# Side-chain swaps at a minibinder's interface with an oyster perlucin-like protein

The target, perlucin-like isoform X1 from Ostrea edulis (possibly one domain of it): MTMSIMKTKILATCLVLVCSTTDGCGIGWLQFKDKCYLFTNTQASWGTAQIICGAFRSHLAEPKTKSESHCLMNHTDNLGGNFWIGISDIVKEGKWIYTSTQHPVVIHDFHPTNPNSQNISDCVALRHDYQGHWSDEPCHTTFYFICEKENVDHGLLIG

The starting minibinder, 63 residues long: MDLIEFIEEMQYLVNSGKITEEELDEAFAKFKKENPDMSPQELRIFIAVRKFFMEQIRARKEQ

Predicted complex (target, then binder):
């Protein structure tokens, strides 16, 4: 049962465009396609957020399509606050990669004023004041965060 | 000390090799006793992180 998200978003006409709740992802996780997302209500630095997601056998969210990115952006905007995702240029300035694979990002959803802080802001967050668009931020900043994992029940049914 | 500060402290001890399984269990038990008001999500984080750190300690011993 997804408690606080369901309580704050009971608009039937809006359900088509947001991440929906599902039994397949487990309590507290939201499903979108073959992925499960956990939006935390606890804040941490980017590095600590990655550790916590790892403890859930997951990783910080890594949107690979515009539809995935927009799902996360819309939910972030509805919740309020700022959320870390698993994208950084820590290894090489200006080269944004997905942390779990070290592959270059395949989409971009930066707010038009970002990225804007070379060598200082190496981690990517979704910002509420940017309607959930991406912003580069100092990695030690404490934000909420989004964990992502494969939908195990979906994989079992297919595989 | 809040949950995230505790996790950061425990991670440091685990990474540096300065904490045993028994000491980790004792630290987590003490934190839970002193923080009975953790939210359901915080408690899920607490449980998952304890298991995660325990696995790291055990993996290092098997090296």
């Amino acid at each position: 049962m997804t408690m606080s998200i369901m309580k704050t978003k009971i608009l039937a006409t809006c359900l088509v465009l947001v991440c929906s709740t599902t039994d397949g992802c487990g309590i507290g996780w939201l499903q979108f396609k073959d992925k499960c997302y956990l939006f935390t209500n606890t804040q941490a630095s980017w590095g600590t957020a990655q550790i916590i997601c790892g403890a859930f056998r997951s990783h910080l969210a890594e949107p690979k399509t515009k539809s995935e990115s927009h799902c996360l952006m819309n939910h972030t905007d509805n919740l309020g606050g700022n959320f870390w995702i698993g994208i950084s240029d820590i290894v090489k300035e200006g080269k944004w990669i997905y942390t779990s694979t070290q592959h270059p990002v395949v989409i971009h959803d930066f707010h038009p004023t970002n990225p804007n802080s070379q060598n200082i802001s190496d981690c990517v967050a979704l910002r509420h004041d940017y309607q959930g668009h991406w912003s580069d931020e100092p990695c030690h900043t404490t934000f909420y965060f989004i964990c992502e994992k494969e939908n195990v029940d979906h994989g079992l049914l297919i595989g | 000390m809040d949950l995230i500060e505790f996790i950061e402290e425990m991670q440091y001890l685990v990474n540096s090799g300065k904490i045993t399984e028994e000491e980790l269990d004792e630290a987590f038990a003490k934190f839970k006793k002193e923080n009975p008001d953790m939210s359901p999500q915080e408690l899920r984080i607490f449980i998952a992180v304890r298991k995660f750190f325990m696995e790291q300690i055990r993996a290092r011993k098997e090296q």

The site on the target comprised a helix bearing T48, I51, I52, G54, A55 and F56, the strand residues L38 and F39, a loop from T40 to S45, and R57 just past the helix. The binder met it with helices 1 and 3. Every structure here was predicted, and every statement about binding came from scoring those predicted interfaces, with nothing measured. Each mutant was made from the best design so far, called the parent, and compared with it.

## The contact faces of helices 1 and 3

The first mutant carried I45F in binder helix 3, where I45 had rested against target I52 and F56. For this binder, the swap was predicted to hinder binding. The mutant could not be placed on the target with confidence, so its contacts were unknown. A phenyl ring may have been too large for the space that isoleucine filled.

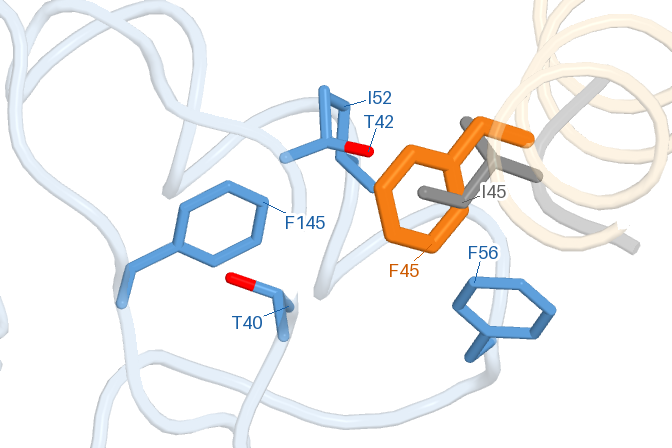
I45F near target T40, T42, I52, F56 and F145, with the old side chain in gray, the new one in orange and target residues in blue. These views use one predicted model apiece and draw its polar contacts as dashes; the discussion ignores those that don't recur across predictions.

E42M and A48I came together, both in helix 3. Binder E42 had only grazed target T42, while A48 had sat against target A55 and F56. With the pair introduced, the computed affinity fell, and no reliable pose emerged. A branched isoleucine might have crowded the spot where alanine let the helices approach closely, but the two effects could not be separated.

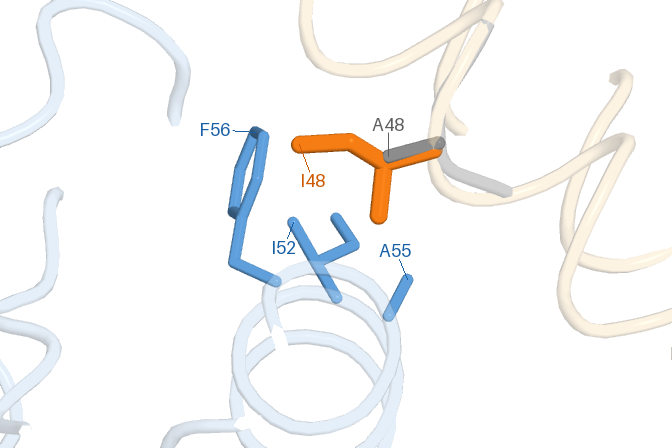
A48I, laid onto the parent's pose, beside target I52, A55 and F56.

In helix 1, E8S replaced a glutamate that both hydrogen-bonded to target T48 and lay against it. With serine in place, the target was predicted to be engaged less well than by the parent. The binding mode became uncertain. Serine can form hydrogen bonds too, but it was probably too short to reach the threonine.

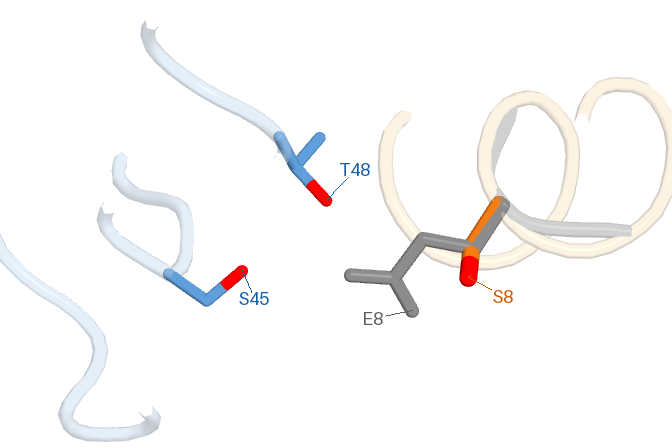
E8S, laid onto the parent's pose, near target S45 and T48.

Q41V changed a helix 3 glutamine that hydrogen-bonded to the backbone of target F39 and N41 and packed against target T40 and N41. On this prediction, the swap made binding weaker, again without a trustworthy pose. Valine has no polar side-chain group, so the likely cost was the loss of those backbone bonds. The starting design remained the parent.

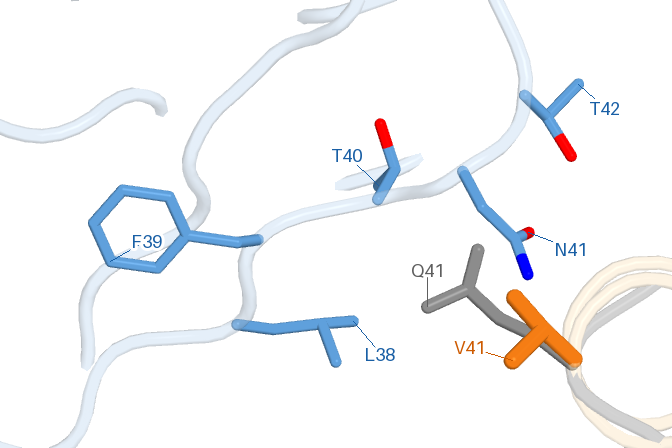
Q41V, laid onto the parent's pose, alongside target residues L38 to T42.

## The loop leading into helix 3

The next mutant combined S39D, in the binder's loop, with R44E, in helix 3. S39 had made no steady contact with the target, and R44 had leaned on target F56. Per the model, the pair greatly boosted affinity, and this mutant became the parent. D39 brushed target N41, and E44 still leaned on target F56. Such small contact changes did not explain so large a gain. Both swaps made the binder more negative, which may have suited a site bordered by target R57, although neither formed a salt bridge.

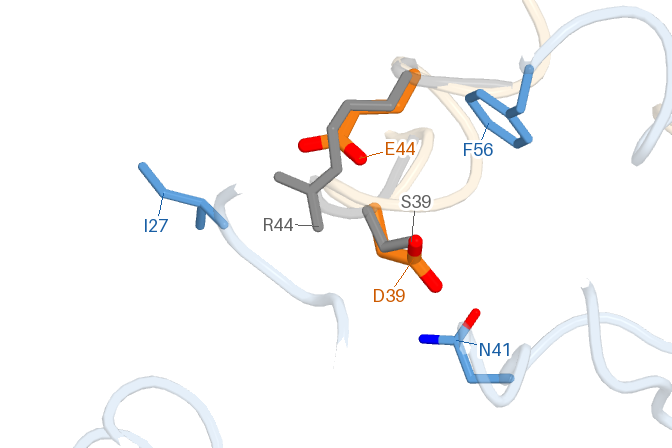
S39D and R44E, with target I27, N41 and F56.

D39S then restored serine in place of the aspartate that brushed target N41, leaving E44 as it was. Relative to the parent, this made a poorer predicted binder, so D39 stayed. Serine made similarly faint contact with target N41. The comparison showed that aspartate contributed, though not how much of the earlier gain belonged to E44. A carboxylate may have been the better partner for the asparagine amide.

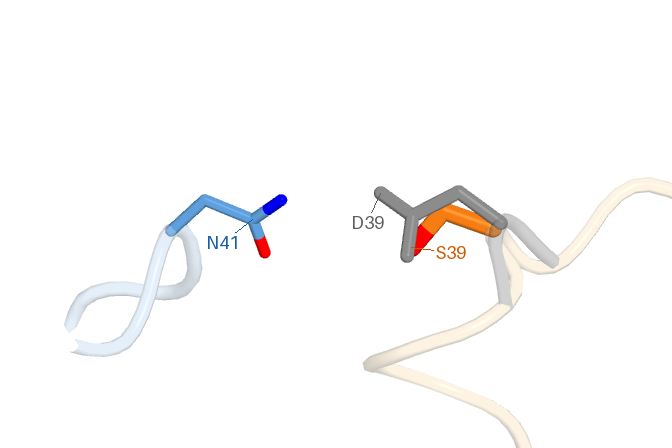
D39S next to target N41.

## Along the target's helix

Q11H altered the helix 1 glutamine that lay against target I51. For this binder, the swap was about binding-neutral in the prediction, and it was not kept. Histidine lay against the same isoleucine, suggesting that one medium-sized polar side chain could stand in for another.

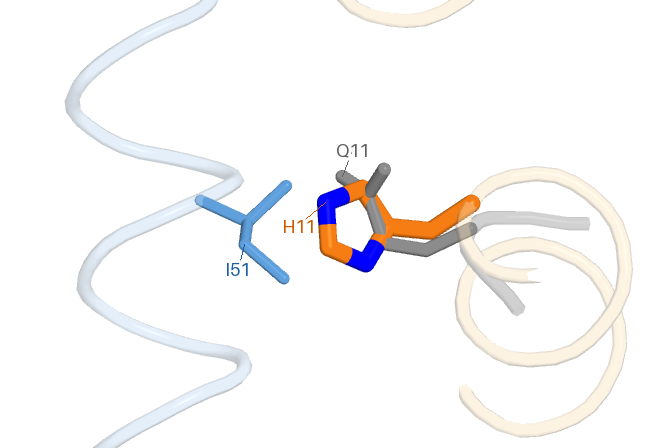
Q11H beside target I51.

E8L and F52Y were made together. Binder E8 had supplied the hydrogen bond to target T48, and F52, in helix 3, had covered target G54 and A55 in this parent. With both introduced, the modelled affinity fell sharply. L8 still touched target T48 but could not hydrogen-bond to it, while Y52 kept the phenylalanine's contacts. The missing bond was a plausible cause, consistent with E8S, but the tyrosine's added hydroxyl could have shared the blame.

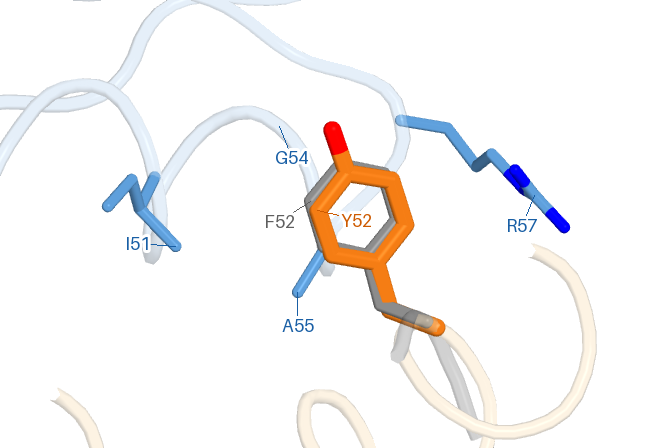
F52Y near target I51, G54, A55 and R57.

Q11F put a nonpolar ring in place of the binder glutamine touching target I51. With it in place, the predicted engagement of the target was far worse than the parent's. F11 still touched target I51, so the contacts alone offered no explanation. Since histidine had been tolerated, the trouble was perhaps phenylalanine's greater size or its lack of polar atoms. A hydrophobic neighbor did not guarantee that a more hydrophobic side chain would help.

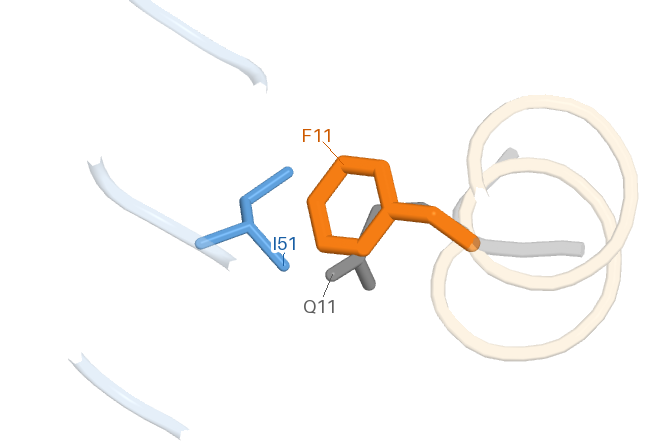
Q11F beside target I51.

I45F was tried again, now in the parent carrying D39 and E44, where I45 still rested on target I52 and F56. On this prediction, it made binding much weaker. F45 kept both contacts and also reached target T40, T42 and F145, but binder Q41 lost its hydrogen bond to the backbone of target F39. The ring seemed to have wedged itself in at the expense of that bond, so touching more of the target did not mean fitting it better.

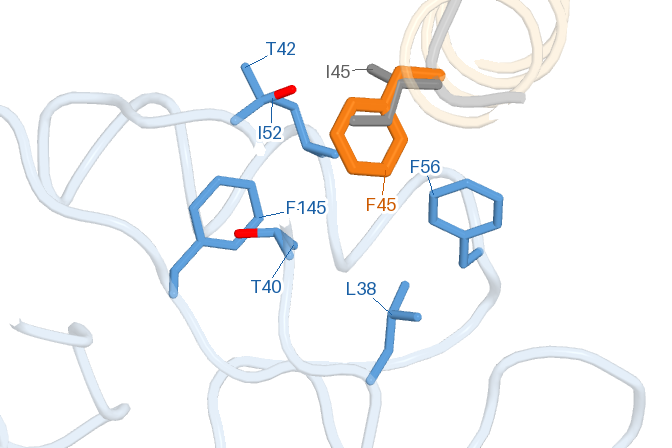
I45F among target L38, T40, T42, I52, F56 and F145.

A48E replaced the binder alanine that sat against target A55 and F56. Per the model, it lowered affinity severely. E48 met the same two residues, which placed a charged group by a nonpolar patch with nothing to compensate for the water it would shed. Its size may have mattered too, since the earlier mutant containing A48I had also fared worse.

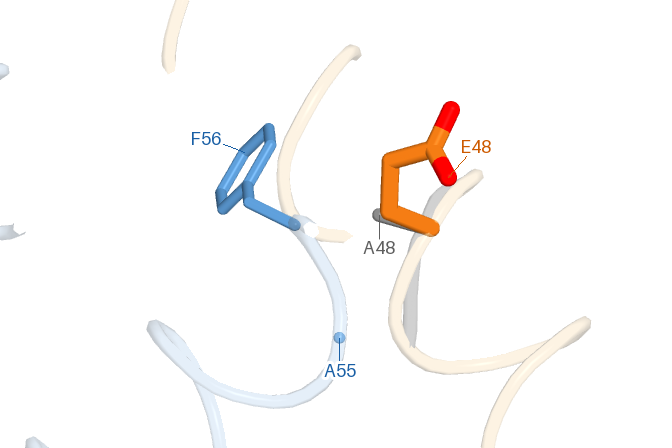
A48E by target A55 and F56, with the parent laid onto the mutant's pose.

F52K exchanged the binder ring covering target G54 and A55 for a flexible, charged side chain. Relative to the parent, it made a better predicted binder, and it was carried forward. K52 kept the contact with target A55 and gave up the one with G54. No new bond accounted for the gain. Possibly the lysine's methylene groups provided enough packing while its charged tip stayed in water, a better arrangement than a rigid ring at this edge.

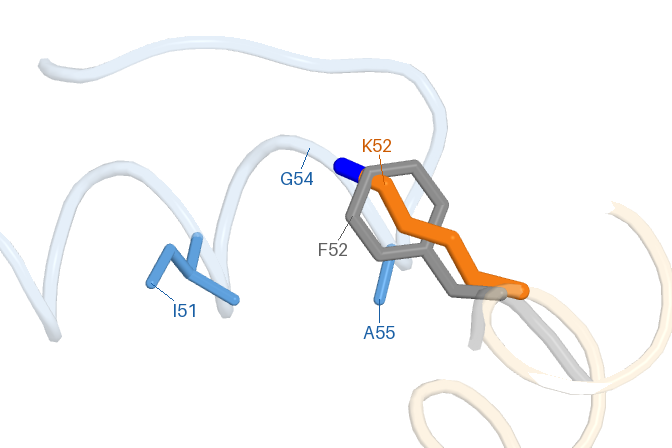
F52K near target I51, G54 and A55.

## Against the target's loop

I4Y enlarged the helix 1 residue that nestled against target T42 and A44. For this binder, the swap was predicted to hinder binding badly. Y4 kept target A44 but traded T42 for T142. Elsewhere, binder I7 gained a contact with target T48, and binder E44 lost its contact with target F56. These scattered changes suggested that the ring had shifted the binder's seating on the target.

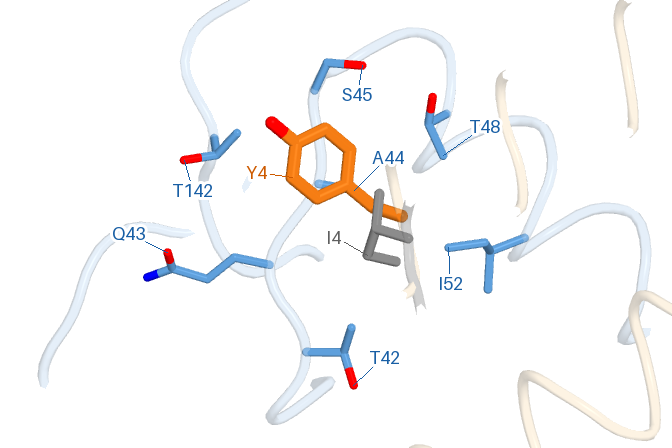
I4Y with target residues T42 to S45, T48, I52 and T142.

E42I changed the helix 3 glutamate that only grazed target T42. With it introduced, the computed affinity fell. I42 packed against that threonine, but binder I4 no longer did, so the new contact seemed to come at the cost of an existing one. Both hydrophobic replacements at position 42 had now appeared in poorer mutants, though methionine was never tested alone.

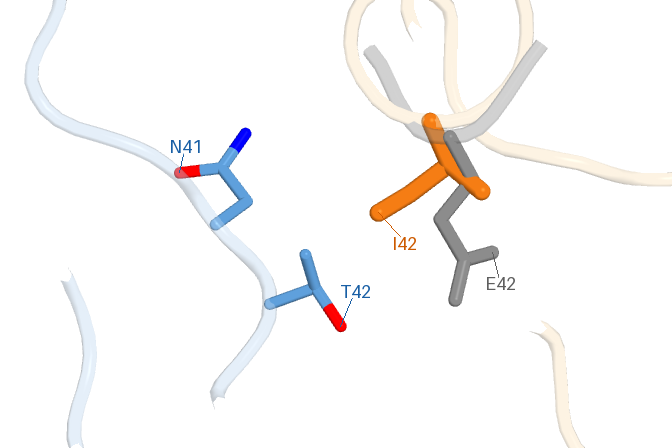
E42I beside target N41 and T42.

I4F returned to the binder isoleucine lying against target T42 and A44. With phenylalanine in place, the target was expected to be engaged far worse than by the parent, and no dependable pose was found. Because phenylalanine lacks tyrosine's hydroxyl, aromatic bulk was the likelier problem in both mutants.

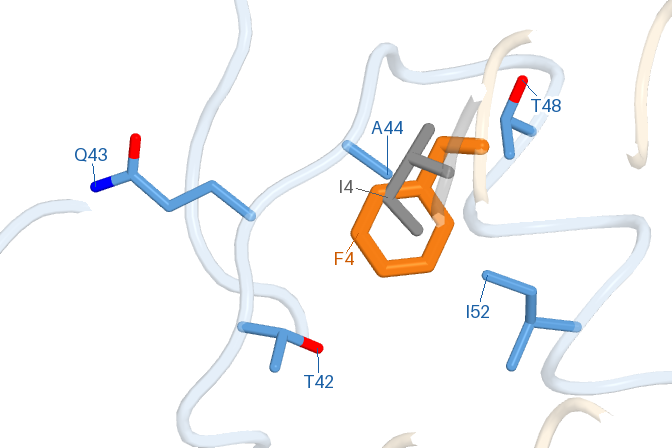
I4F near target T42, Q43, A44, T48 and I52.

## Around target I51 and away from the contact face

Q11H was made again, this time in the parent carrying K52, where Q11 still touched target I51. On this prediction, it made binding stronger, and the mutant became the parent. H11 touched the same residue, so the contacts did not reveal why a formerly neutral swap now helped. Positions 11 and 52 both lay near target I51, and removing the phenylalanine may have let histidine settle better. A swap's value could evidently depend on the rest of the design.

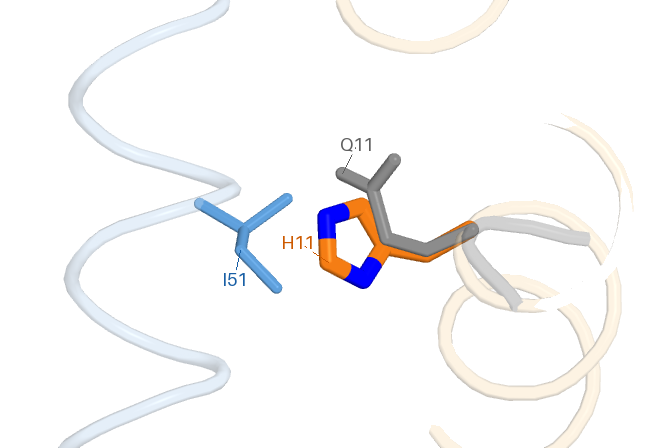
Q11H, in the binder carrying K52, beside target I51.

D25S lay in binder helix 2, where the aspartate had no steady contact with the target. Per the model, it probably did not alter affinity, and it was not kept. Serine was likewise out of contact, so the binder's overall negative charge apparently mattered little when changed at this distance.

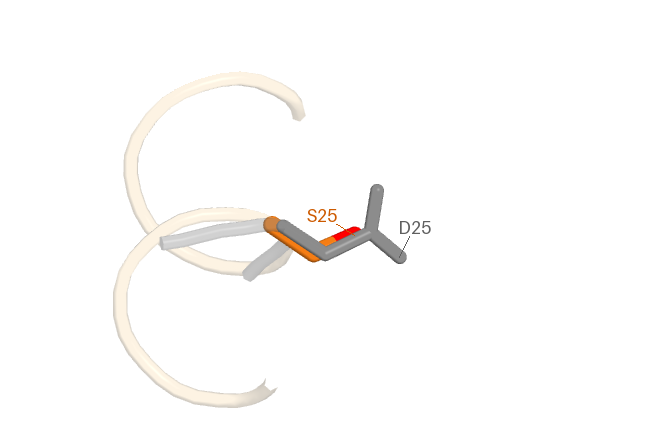
D25S, with no target residue close enough to be drawn.

R50H and K52F were combined in helix 3. Binder R50 had made no lasting contact with the target, and K52 had touched target A55. Relative to the parent, the pair made a much poorer predicted binder. H50 stayed off the target, and F52 again covered target G54 and A55. Undoing the favorable F52K swap might have explained part of the loss, but this mutant could not apportion it.

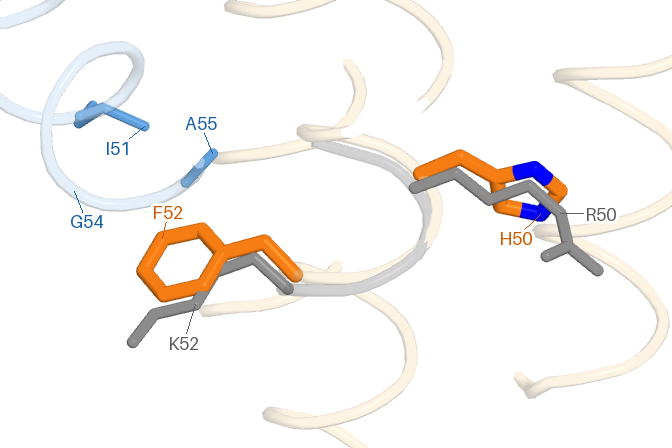
K52F and R50H, with target I51, G54 and A55.

R50H was then made alone, replacing that noncontacting arginine while K52 stayed. For this binder, it was predicted to hinder binding greatly, and the complex could no longer be modelled with confidence. The histidine was therefore enough to cause a large loss without K52F. Target contacts did not explain this, and R50 may instead have supported the binder's own fold or the placement of helix 3.

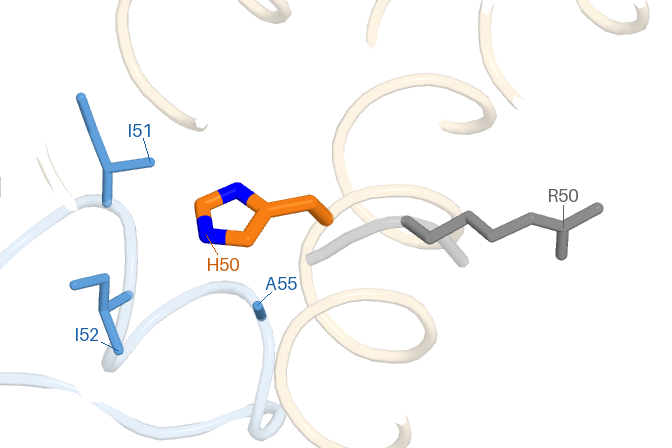
R50H, laid onto the parent's pose, near target I51, I52 and A55.

## What this target wants

The best design overall carried Q11H, S39D, R44E and F52K: MDLIEFIEEMHYLVNSGKITEEELDEAFAKFKKENPDMDPQELEIFIAVRKKFMEQIRARKEQ

Its predicted binding was far better than the starting design's, and its interface was modelled with confidence. In that complex, binder D39 formed a hydrogen bond to target N41.

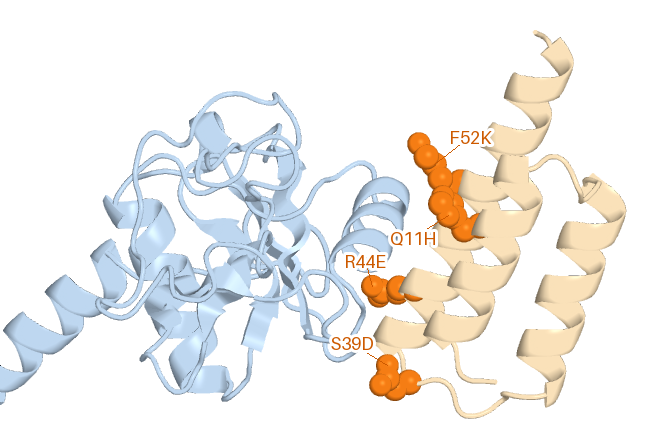
The whole final complex, with the target in pale blue, the binder in pale orange and the side chains that differ from the start as orange spheres.

The predictions favored a compact nonpolar core on the binder: isoleucine at 4 against target T42 and A44, isoleucine at 45 against target I52 and F56, and a small alanine at 48 against target A55 and F56. Binder I7 and F53 also packed against target I52 and I51, respectively, but were never varied.

Around that core, the predictions favored polar side chains able to reach their partners: E8 for target T48, Q41 for the backbone of target F39 and N41, and D39 for target N41. Binder E44 accompanied the large gain but was never assessed separately against arginine. At the edge, lysine was preferred to phenylalanine at 52, and histidine to glutamine at 11 once that lysine was present.

The swaps to avoid, on these predictions, were aromatic rings at binder positions 4 and 45, phenylalanine at 11, glutamate at 48, isoleucine at 42, and anything that removed the hydrogen bonds from 8 or 41. Binder R50 was also worth keeping, even though it made no steady contact with the target.